Scientist: The target is an OmpA family protein from Leptotrichia, possibly one domain of it.

Target sequence: MIIRGFPVNKEEVTEIEKREIKEEIEYLLNVFLENEEFVIIGYADETEKNKKKLSFSRAEKMSEFLKQNGLRKDIKITKMIGKGSENPIDTNDTEIGRYNNRRVEILLKTGEVKKIDIEKLLNQLKDE

Starting binder: SLLAELARLIEFVKQAKNISDLNLQYLRYVKRVVKNYKKAKKLEGEEKEEARRKVERYKRLAEQQWEKVEEARRKAAQ

This is the structural model for those sequences.
């Protein structure tokens, strides 16, 4: 899971992105994951200052945000990593590319899911 | 939409460090249930009935696949 929306040299995403992450916690992460652990990896773009420290702080602040905003207690965050500007996913030559590189990645240990109540899902679709 | 959420879940699970193919196949069957249910709502005649039959088929496959998931979890806990 990739989370973007970090302003240049900022440790936290925008308020708009925080609201979207709260929805991911409530409707995706808490609903479907089972017996799961997260590794959180922070990244910076090539132009940012103190990239290693900044990228770690992004991972750390994201971990705190998830815990404070209702992530299930049984979903453990076992590691936080700052990789600076390593492993870019887009070019560092444009602002759009740098925006994509300013990110946090959440990695799953197992990818195990809860049993899904299929009838409940289909009942939700009746109202569409 | 629900299909988009299931697709995101499948992509997220695929990137797990120790991926479980049993879980992935389970999620794929559940997604197929939802897909065919939505098809059936907008189709008519024989095509509607075929989509309804696929809903029931993929429900059964999802349940059978879940039994495999539970068996693997039980063995891992021993």
């Amino acid at each position: 899971m990739i989370i973007r929306g970090f302003p240049v040299n900022k440790e936290e995403v925008t308020e708009i992105e925080k609201r979207e992450i709260k929805e991911e916690i409530e409707y995706l992460l808490n609903v479907f994951l089972e017996n799961e652990e997260f590794v959180i990896i922070g990244y910076a773009d090539e132009t940012e200052k103190n990239k290693k420290k900044l990228s770690f702080s992004r991972a750390e602040k994201m971990s705190e945000f998830l815990k404070q905003n209702g992530l299930r207690k049984d979903i453990k965050i076992t590691k936080m990593i700052g990789k600076g500007s390593e492993n870019p996913i887009d070019t560092n030559d444009t602002e759009i590319g740098r925006y994509n590189n300013r990110r946090v990645e959440i990695l799953l240990k197992t990818g195990e899911v809860k049993k899904i109540d299929i009838e409940k899902l289909l009942n939700q679709l009746k109202d569409e | 939409s629900l299909l988009a959420e299931l697709a995101r879940l499948i992509e997220f699970v695929k990137q797990a460090k120790n991926i479980s193919d049993l879980n992935l196949q389970y999620l794929r069957y559940v997604k197929r249930v939802v897909k065919n249910y939505k098809k059936a709502k907008k189709l008519e005649g024989e095509e509607k009935e075929e989509a309804r039959r696929k809903v029931e088929r993929y429900k059964r496959l999802a349940e059978q696949q879940w039994e495999k998931v539970e068996e693997a979890r039980r063995k891992a806990a021993q």

All structures here are modeled, so every binding effect is a prediction, not a measurement.

The first variant puts isoleucine in place of binder Ala16, which touches target Leu108 and Thr110, and tyrosine in place of Leu27, which touches target Val113. Should these mutations go into affinity maturation?

Colleague: No; predicted binding falls far below the reference, meaning the best design so far, here the starting binder. No reliable pose emerges. Either larger side chain might crowd the interface.

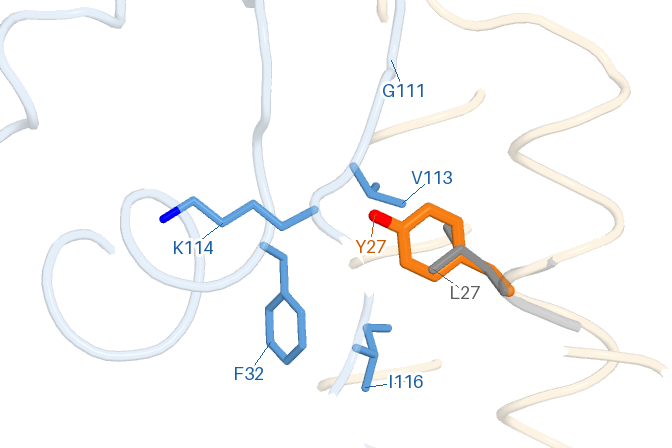
Tyrosine at binder position 27, overlaid on the earlier pose near target Val113 and Ile116, with the old side chain gray, the new orange and target residues blue. Here and below, any dashes link polar atoms that lie close in one sampled model; the text counts only contacts that most of the models share.

Scientist: Next is tyrosine in place of Leu9, which contacts target Leu28, Phe32 and Val113, with glutamine in place of Lys59, which touches target Ile118 and pairs with Glu119. Where does this variant stand?

Colleague: Behind the reference in predicted binding, with an uncertain pose. Disturbed hydrophobic packing or a lost salt bridge could each be responsible.

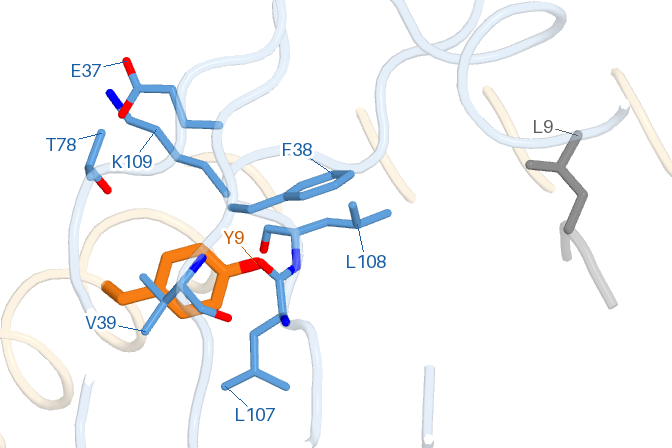
Tyrosine at binder position 9, overlaid on the earlier pose near target Phe38 and Leu108.

Scientist: Take tyrosine in place of Leu9 again, now with arginine in place of Asn23, which touches target Glu112 and hydrogen-bonds to Gly111's backbone. Does that improve binding?

Colleague: No, it is predicted to make binding worse. Arg23 forms a salt bridge with target Glu112 but gives up the backbone bond. Tyr9 touches and hydrogen-bonds to target Phe32, losing Leu28 and Val113. Both Tyr9 variants suffer, suggesting leucine fits better.

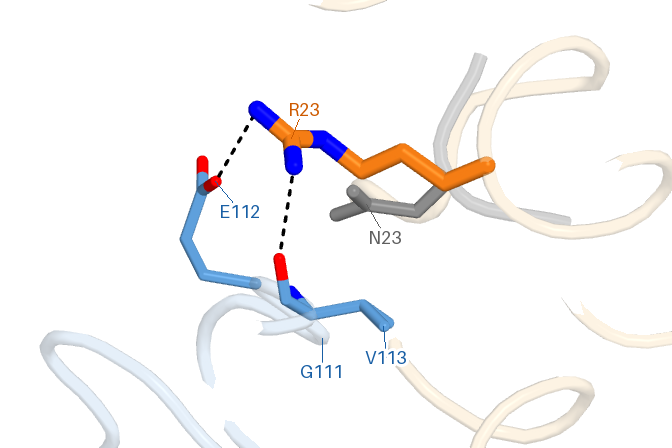
Arginine at binder position 23, beside target Gly111, Glu112 and Val113.

Scientist: Say we engineer histidine in place of Arg8, which pairs with target Glu24, and tyrosine in place of Phe12, which nestles among target Met1, Leu29, Ile106 and Leu108. Gain, loss or no real change?

Colleague: A large predicted loss, without a dependable pose. Histidine is shorter and mostly uncharged, while tyrosine brings a hydroxyl to a greasy pocket; either could hurt.

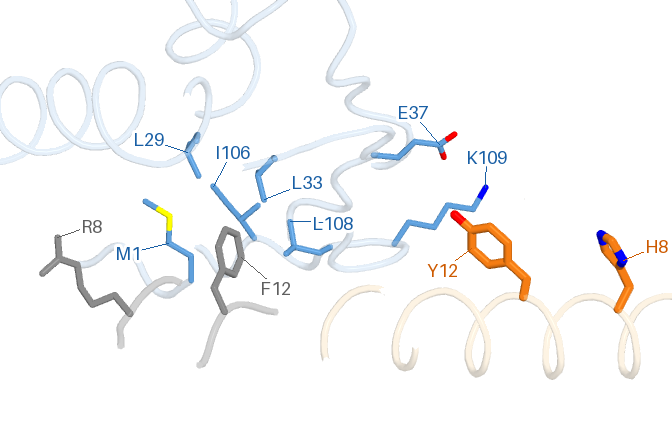
Binder Tyr12 and His8, overlaid on the earlier pose with target Met1, Leu29, Ile106 and Leu108.

Scientist: Does tyrosine in place of Phe12 improve recognition when paired with tryptophan in place of Val13, which rests against target Gly111?

Colleague: No, modeled recognition worsens sharply, and the pose is again unresolved. Suspicion of the hydroxyl grows, though tryptophan could also be too bulky.

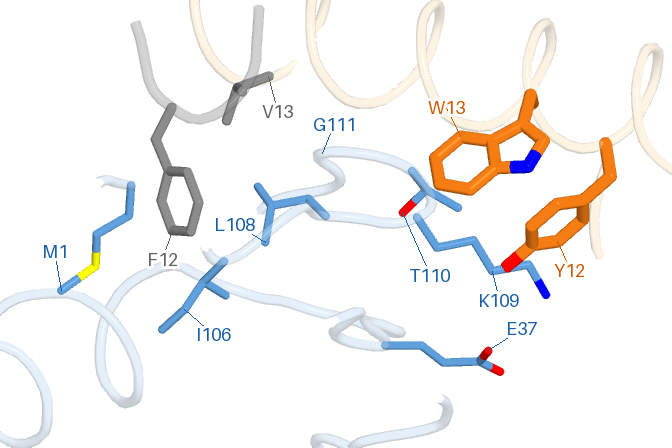
Binder Tyr12 and Trp13, overlaid on the earlier pose near target Ile106, Leu108 and Gly111.

Scientist: Consider isoleucine in place of Glu5, which grazes target Leu28, and tyrosine in place of Trp66, which lies against target Lys114 and Lys115. Should they go into maturation?

Colleague: Yes; they seem to boost predicted binding, and this becomes the reference. Ile5 meets target Leu28 and Phe32, plausibly suiting that oily surface better than a charge. Tyr66 keeps both lysine contacts and hydrogen-bonds to the backbone of target Val113 and Lys115. Either mutation may deserve the credit.

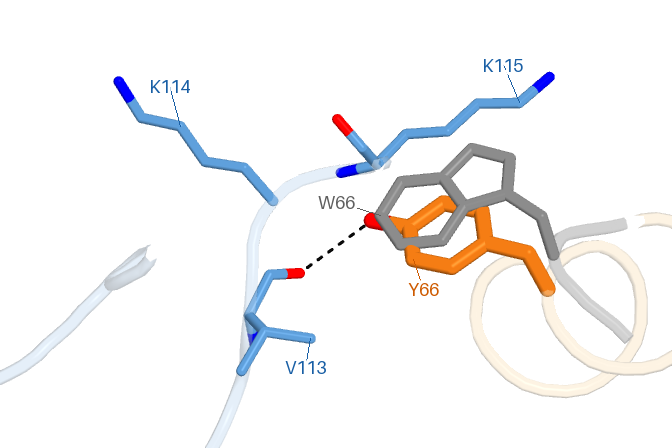
Tyrosine replacing binder Trp66, beside target Val113, Lys114 and Lys115.

Scientist: Where does a variant stand with arginine in place of Ala4 and proline in place of Lys14? Neither original residue consistently touches the target.

Colleague: Behind the reference, by prediction. Neither replacement makes steady contact, but binder Lys17 and Asn18 lose their backbone hydrogen bonds to target Leu108 and Lys109. Proline may distort the end of the first helix and displace that following loop.

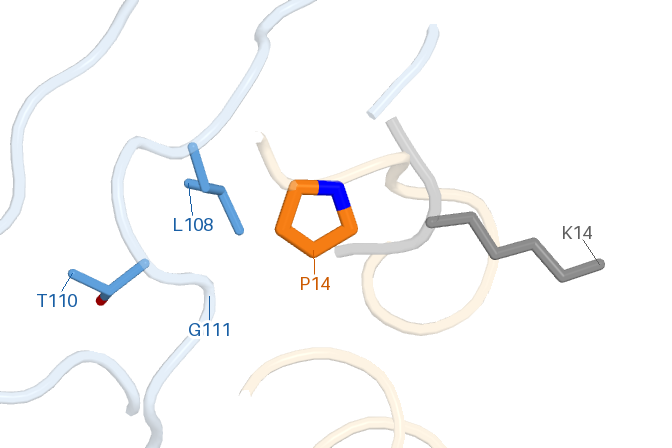
Proline at binder position 14 near target Leu108, Thr110 and Gly111, with the old binder overlaid on the new pose.

Scientist: Does proline in place of Lys14 improve binding alongside serine in place of Glu44, a loop residue also without steady target contact?

Colleague: No, expected binding is much worse, and no trustworthy pose appears. Direct contacts don't explain it, but the shared proline again suggests backbone strain.

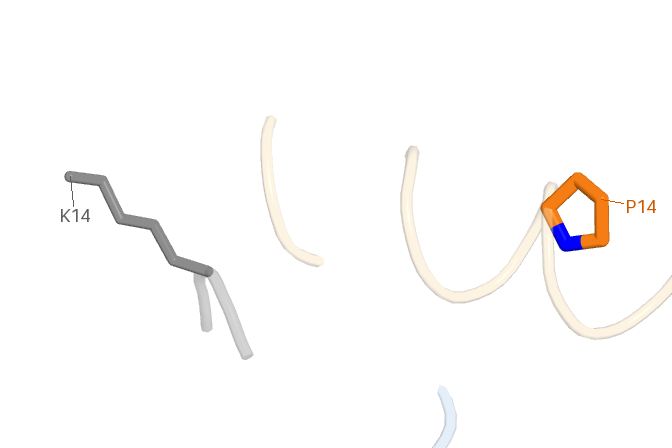
Proline at binder position 14, overlaid on the earlier pose, with no target residue close enough to draw.

Scientist: Suppose we put glycine in place of Ile5, which contacts target Leu28 and Phe32, and glycine in place of Ala62, which brushes target Ile118. Gain, loss or neither?

Colleague: A predicted loss. Gly5 hardly reaches target Leu28, and Gly62 has no lasting contact. Glycine removes packing surface and tends to loosen helices, so both effects may contribute.

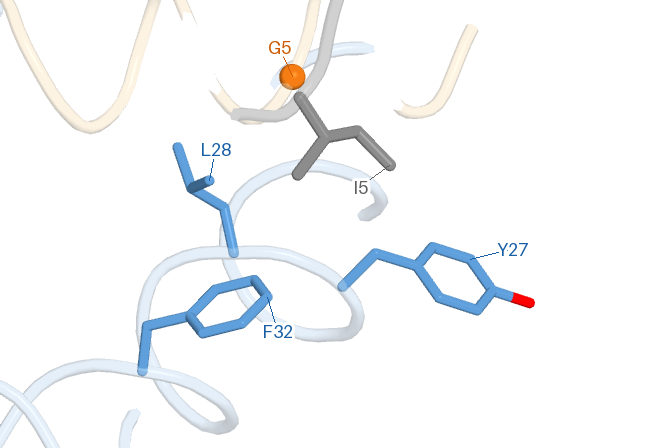
Glycine replacing binder Ile5, near target Tyr27, Leu28 and Phe32.

Scientist: Now glutamate in place of Lys17, whose backbone bonds to target Leu108, and alanine in place of Glu47, which has no regular target contact. Does recognition improve?

Colleague: Yes, predicted recognition improves, and both mutations enter the reference. Glu17 keeps the backbone bond and adds a salt bridge with target Lys109, while Ala47 stays off the interface. Swapping like charges for opposite ones is a plausible cause, though it isn't isolated.

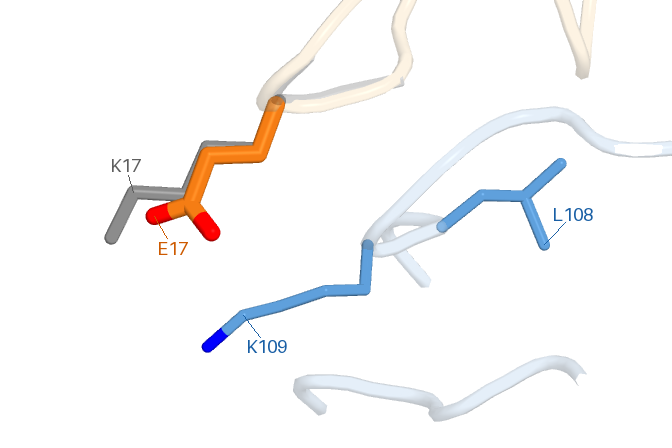
Glutamate replacing binder Lys17, beside target Leu108 and Lys109.

Scientist: Should maturation include glutamate in place of Ala16, which touches target Leu108, and lysine in place of Tyr66, which engages target Val113 through Lys115?

Colleague: No; they seem to undermine predicted binding severely. Glu16 loses contact, and the neighboring loop's backbone bonds to target Leu108 and Lys109 disappear. Lys66 retains only part of tyrosine's contacts. Position 16 may need something small, and a positive charge probably sits poorly beside two target lysines.

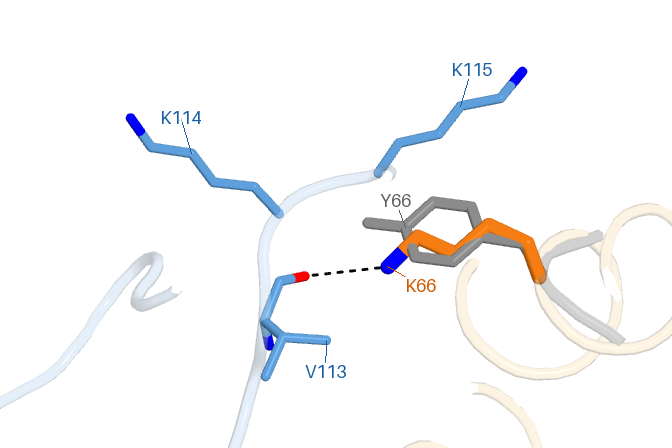
Lysine replacing binder Tyr66, beside target Val113, Lys114 and Lys115.

Scientist: How does the variant compare with methionine in place of Leu2, which touches target Leu121 and Leu125, and isoleucine in place of Leu9, currently against target Phe32?

Colleague: About level with the reference in predicted binding, so neither is carried forward. Met2 keeps both leucine contacts, and Ile9 touches target Leu28 and Phe32. Similarly sized hydrophobic residues apparently do the same job.

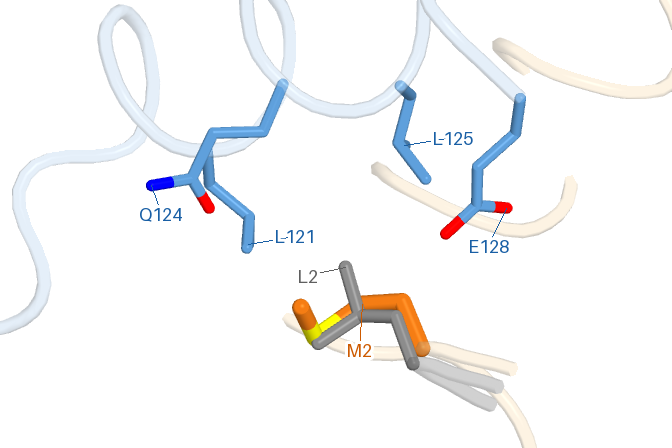
Methionine replacing binder Leu2, near target Leu121 and Leu125.

Scientist: Try glutamate in place of Arg8, the partner of target Glu24, with tyrosine in place of Phe12, whose target pocket now includes Phe38. Does that improve binding?

Colleague: No, modeled binding gets worse. Glu8 puts a negative charge near target Glu24, likely repelling it. Tyr12 touches only target Met1 and Leu28, losing Leu29, Phe38, Ile106 and Leu108, consistent with a pocket that resists the hydroxyl.

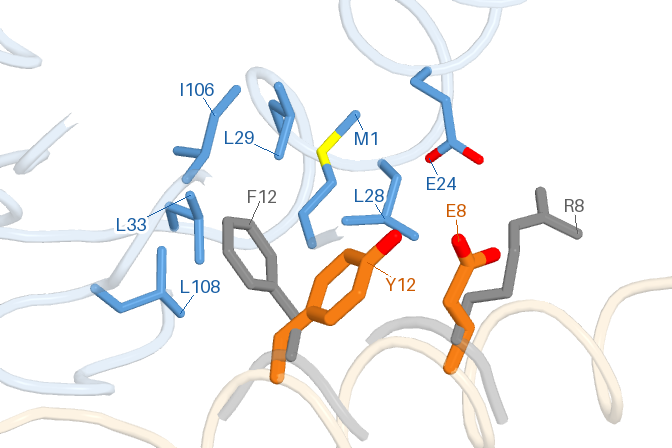
Binder Tyr12 and Glu8, with target Met1, Glu24 and Leu28 among the surrounding residues.

Scientist: Say we introduce valine in place of Leu2, against target Leu121 and Leu125, and aspartate in place of Leu27, against target Val113. Gain, loss or no change?

Colleague: A heavy predicted loss, and the binder shifts position. Val2 loses its contacts, while Asp27 ends up at target Met1 and Ile2. Valine may lack the reach of leucine or methionine, and aspartate is probably a poor partner for target Val113.

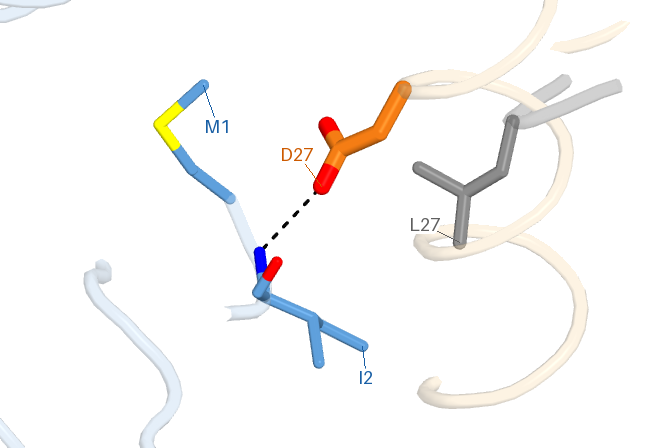
Aspartate at binder position 27 near target Met1 and Ile2, with the old binder overlaid on the new pose.

Scientist: Does recognition improve with tryptophan in place of Phe12, in that hydrophobic pocket, and glutamine in place of Ala16, next to target Leu108?

Colleague: No, predicted recognition deteriorates greatly. Yet Trp12 keeps the pocket contacts, adds target Leu28 and Leu33, and hydrogen-bonds to Ile106's backbone, while Gln16 bonds to target Leu108's backbone. Binder Val13 and Val30 lose contacts, but that hardly explains so large a drop. Crowding is possible, since every enlargement at 12 or 16 has accompanied a loss.

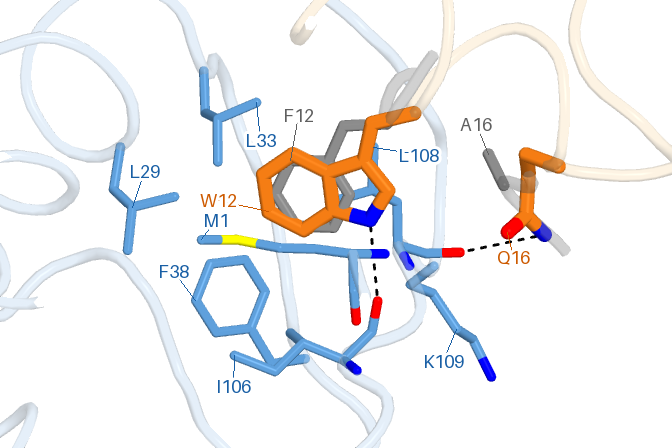
Binder Trp12 and Gln16, near target Phe38, Ile106 and Leu108.

Scientist: Should arginine in place of Ala4 and aspartate in place of Ala7 go into maturation? Neither alanine holds a steady target contact.

Colleague: Yes; predicted binding rises, and this becomes the reference. Arg4 forms a salt bridge with target Glu24, while Asp7 makes no steady contact. Binder Ile5 moves from target Phe32 toward Glu24 and Tyr27, and Glu17 loses its backbone bond. The new charge pair may help, although Arg4 doesn't form it in the earlier Pro14 variant, so context seems to matter.

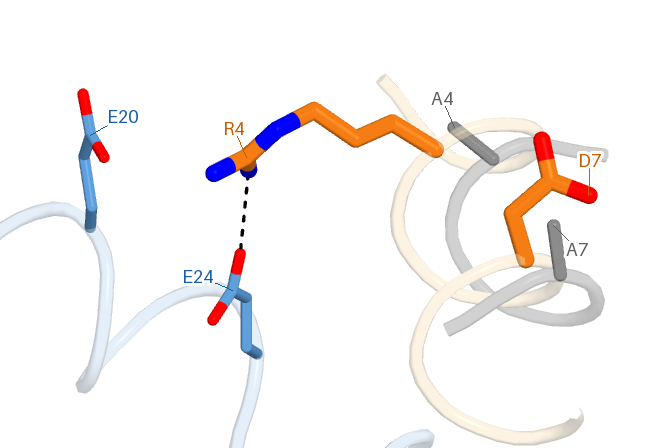
Binder Arg4 and Asp7, with target Glu20 and Glu24.

Scientist: Next, valine in place of Tyr26, which touches target Val113 and Ile116 and bonds to the latter's backbone, plus alanine in place of Glu63, which pairs with target Lys115. Where does that stand?

Colleague: Far behind the reference in the predictions. Val26 only skims target Val113, and Ala63 loses the salt bridge. Both shorter side chains probably loosen the grip on this target loop.

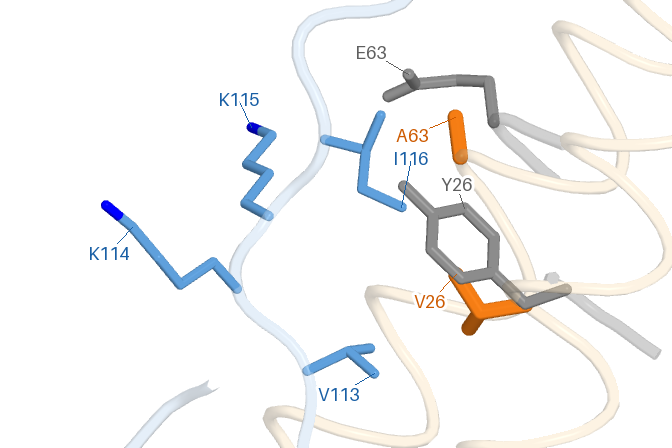
Binder Val26 and Ala63, near target Val113, Lys115 and Ile116.

Scientist: Take glutamate in place of Val69, which grazes target Glu112, and glutamine in place of Arg73, which pairs with that glutamate, touches target Leu33 and bonds to Val113's backbone. Does binding improve?

Colleague: No, it is predicted to be much worse. Glu69 makes no stable contact, and Gln73 scarcely reaches target Glu112. Removing a positive partner while adding negative charge nearby likely disfavors that site.

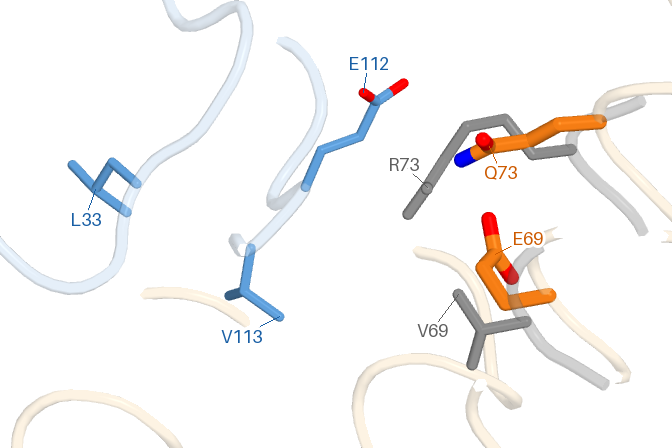
Binder Gln73 and Glu69, near target Leu33, Glu112 and Val113.

Scientist: Which design is best overall, and what does this target want?

Colleague: The best carries Arg4, Ile5, Asp7, Glu17, Ala47 and Tyr66. It is predicted to bind far better than the start, with a confidently modeled interface.

Final binder: SLLRILDRLIEFVKQAENISDLNLQYLRYVKRVVKNYKKAKKLEGEAKEEARRKVERYKRLAEQQYEKVEEARRKAAQ

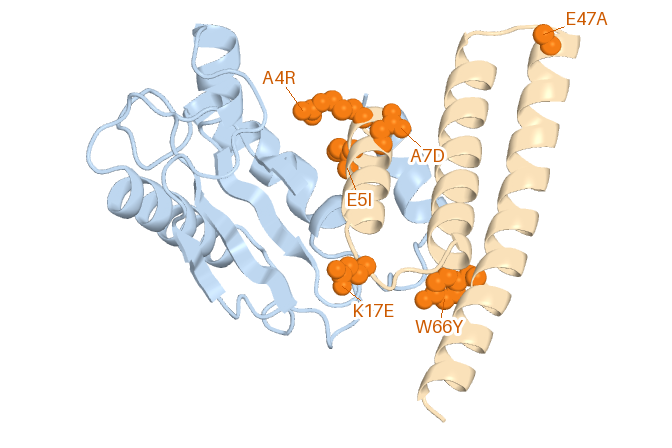
The final complex, with the target pale blue, the binder pale orange and side chains that differ from the start as orange spheres.

Colleague: Because mutations come in pairs, single-position preferences are inferences. The predictions favor a closely fitted hydrophobic center: binder Phe12 among target Met1, Leu29, Ile106 and Leu108, small Ala16 beside it, leucine or isoleucine at 9 against target Leu28 and Phe32, isoleucine at 5 nearby, and Leu27 against target Val113. Leucine or methionine at 2, with binder Val33, Val34 and Tyr37, covers the target helix bearing Leu121, Leu122 and Leu125.

They also favor tyrosines at binder 26 and 66, combining packing with hydrogen bonds to the target backbone between Val113 and Ile116. Around these come complementary charges: binder Arg4 and Arg8 for target Glu24, Arg73 for Glu112, Glu63 for Lys115, and Lys59 for Glu119. Binder Glu17 arrives with a gain, but its salt bridge is absent from the final model.

The predictions disfavor tyrosine at binder 9 or 12, tryptophan at 12, enlarging Ala16, tyrosine or aspartate at 27, proline at 14, glycine in the contacting helices, shortening the anchoring side chains, and placing like charges together across the interface.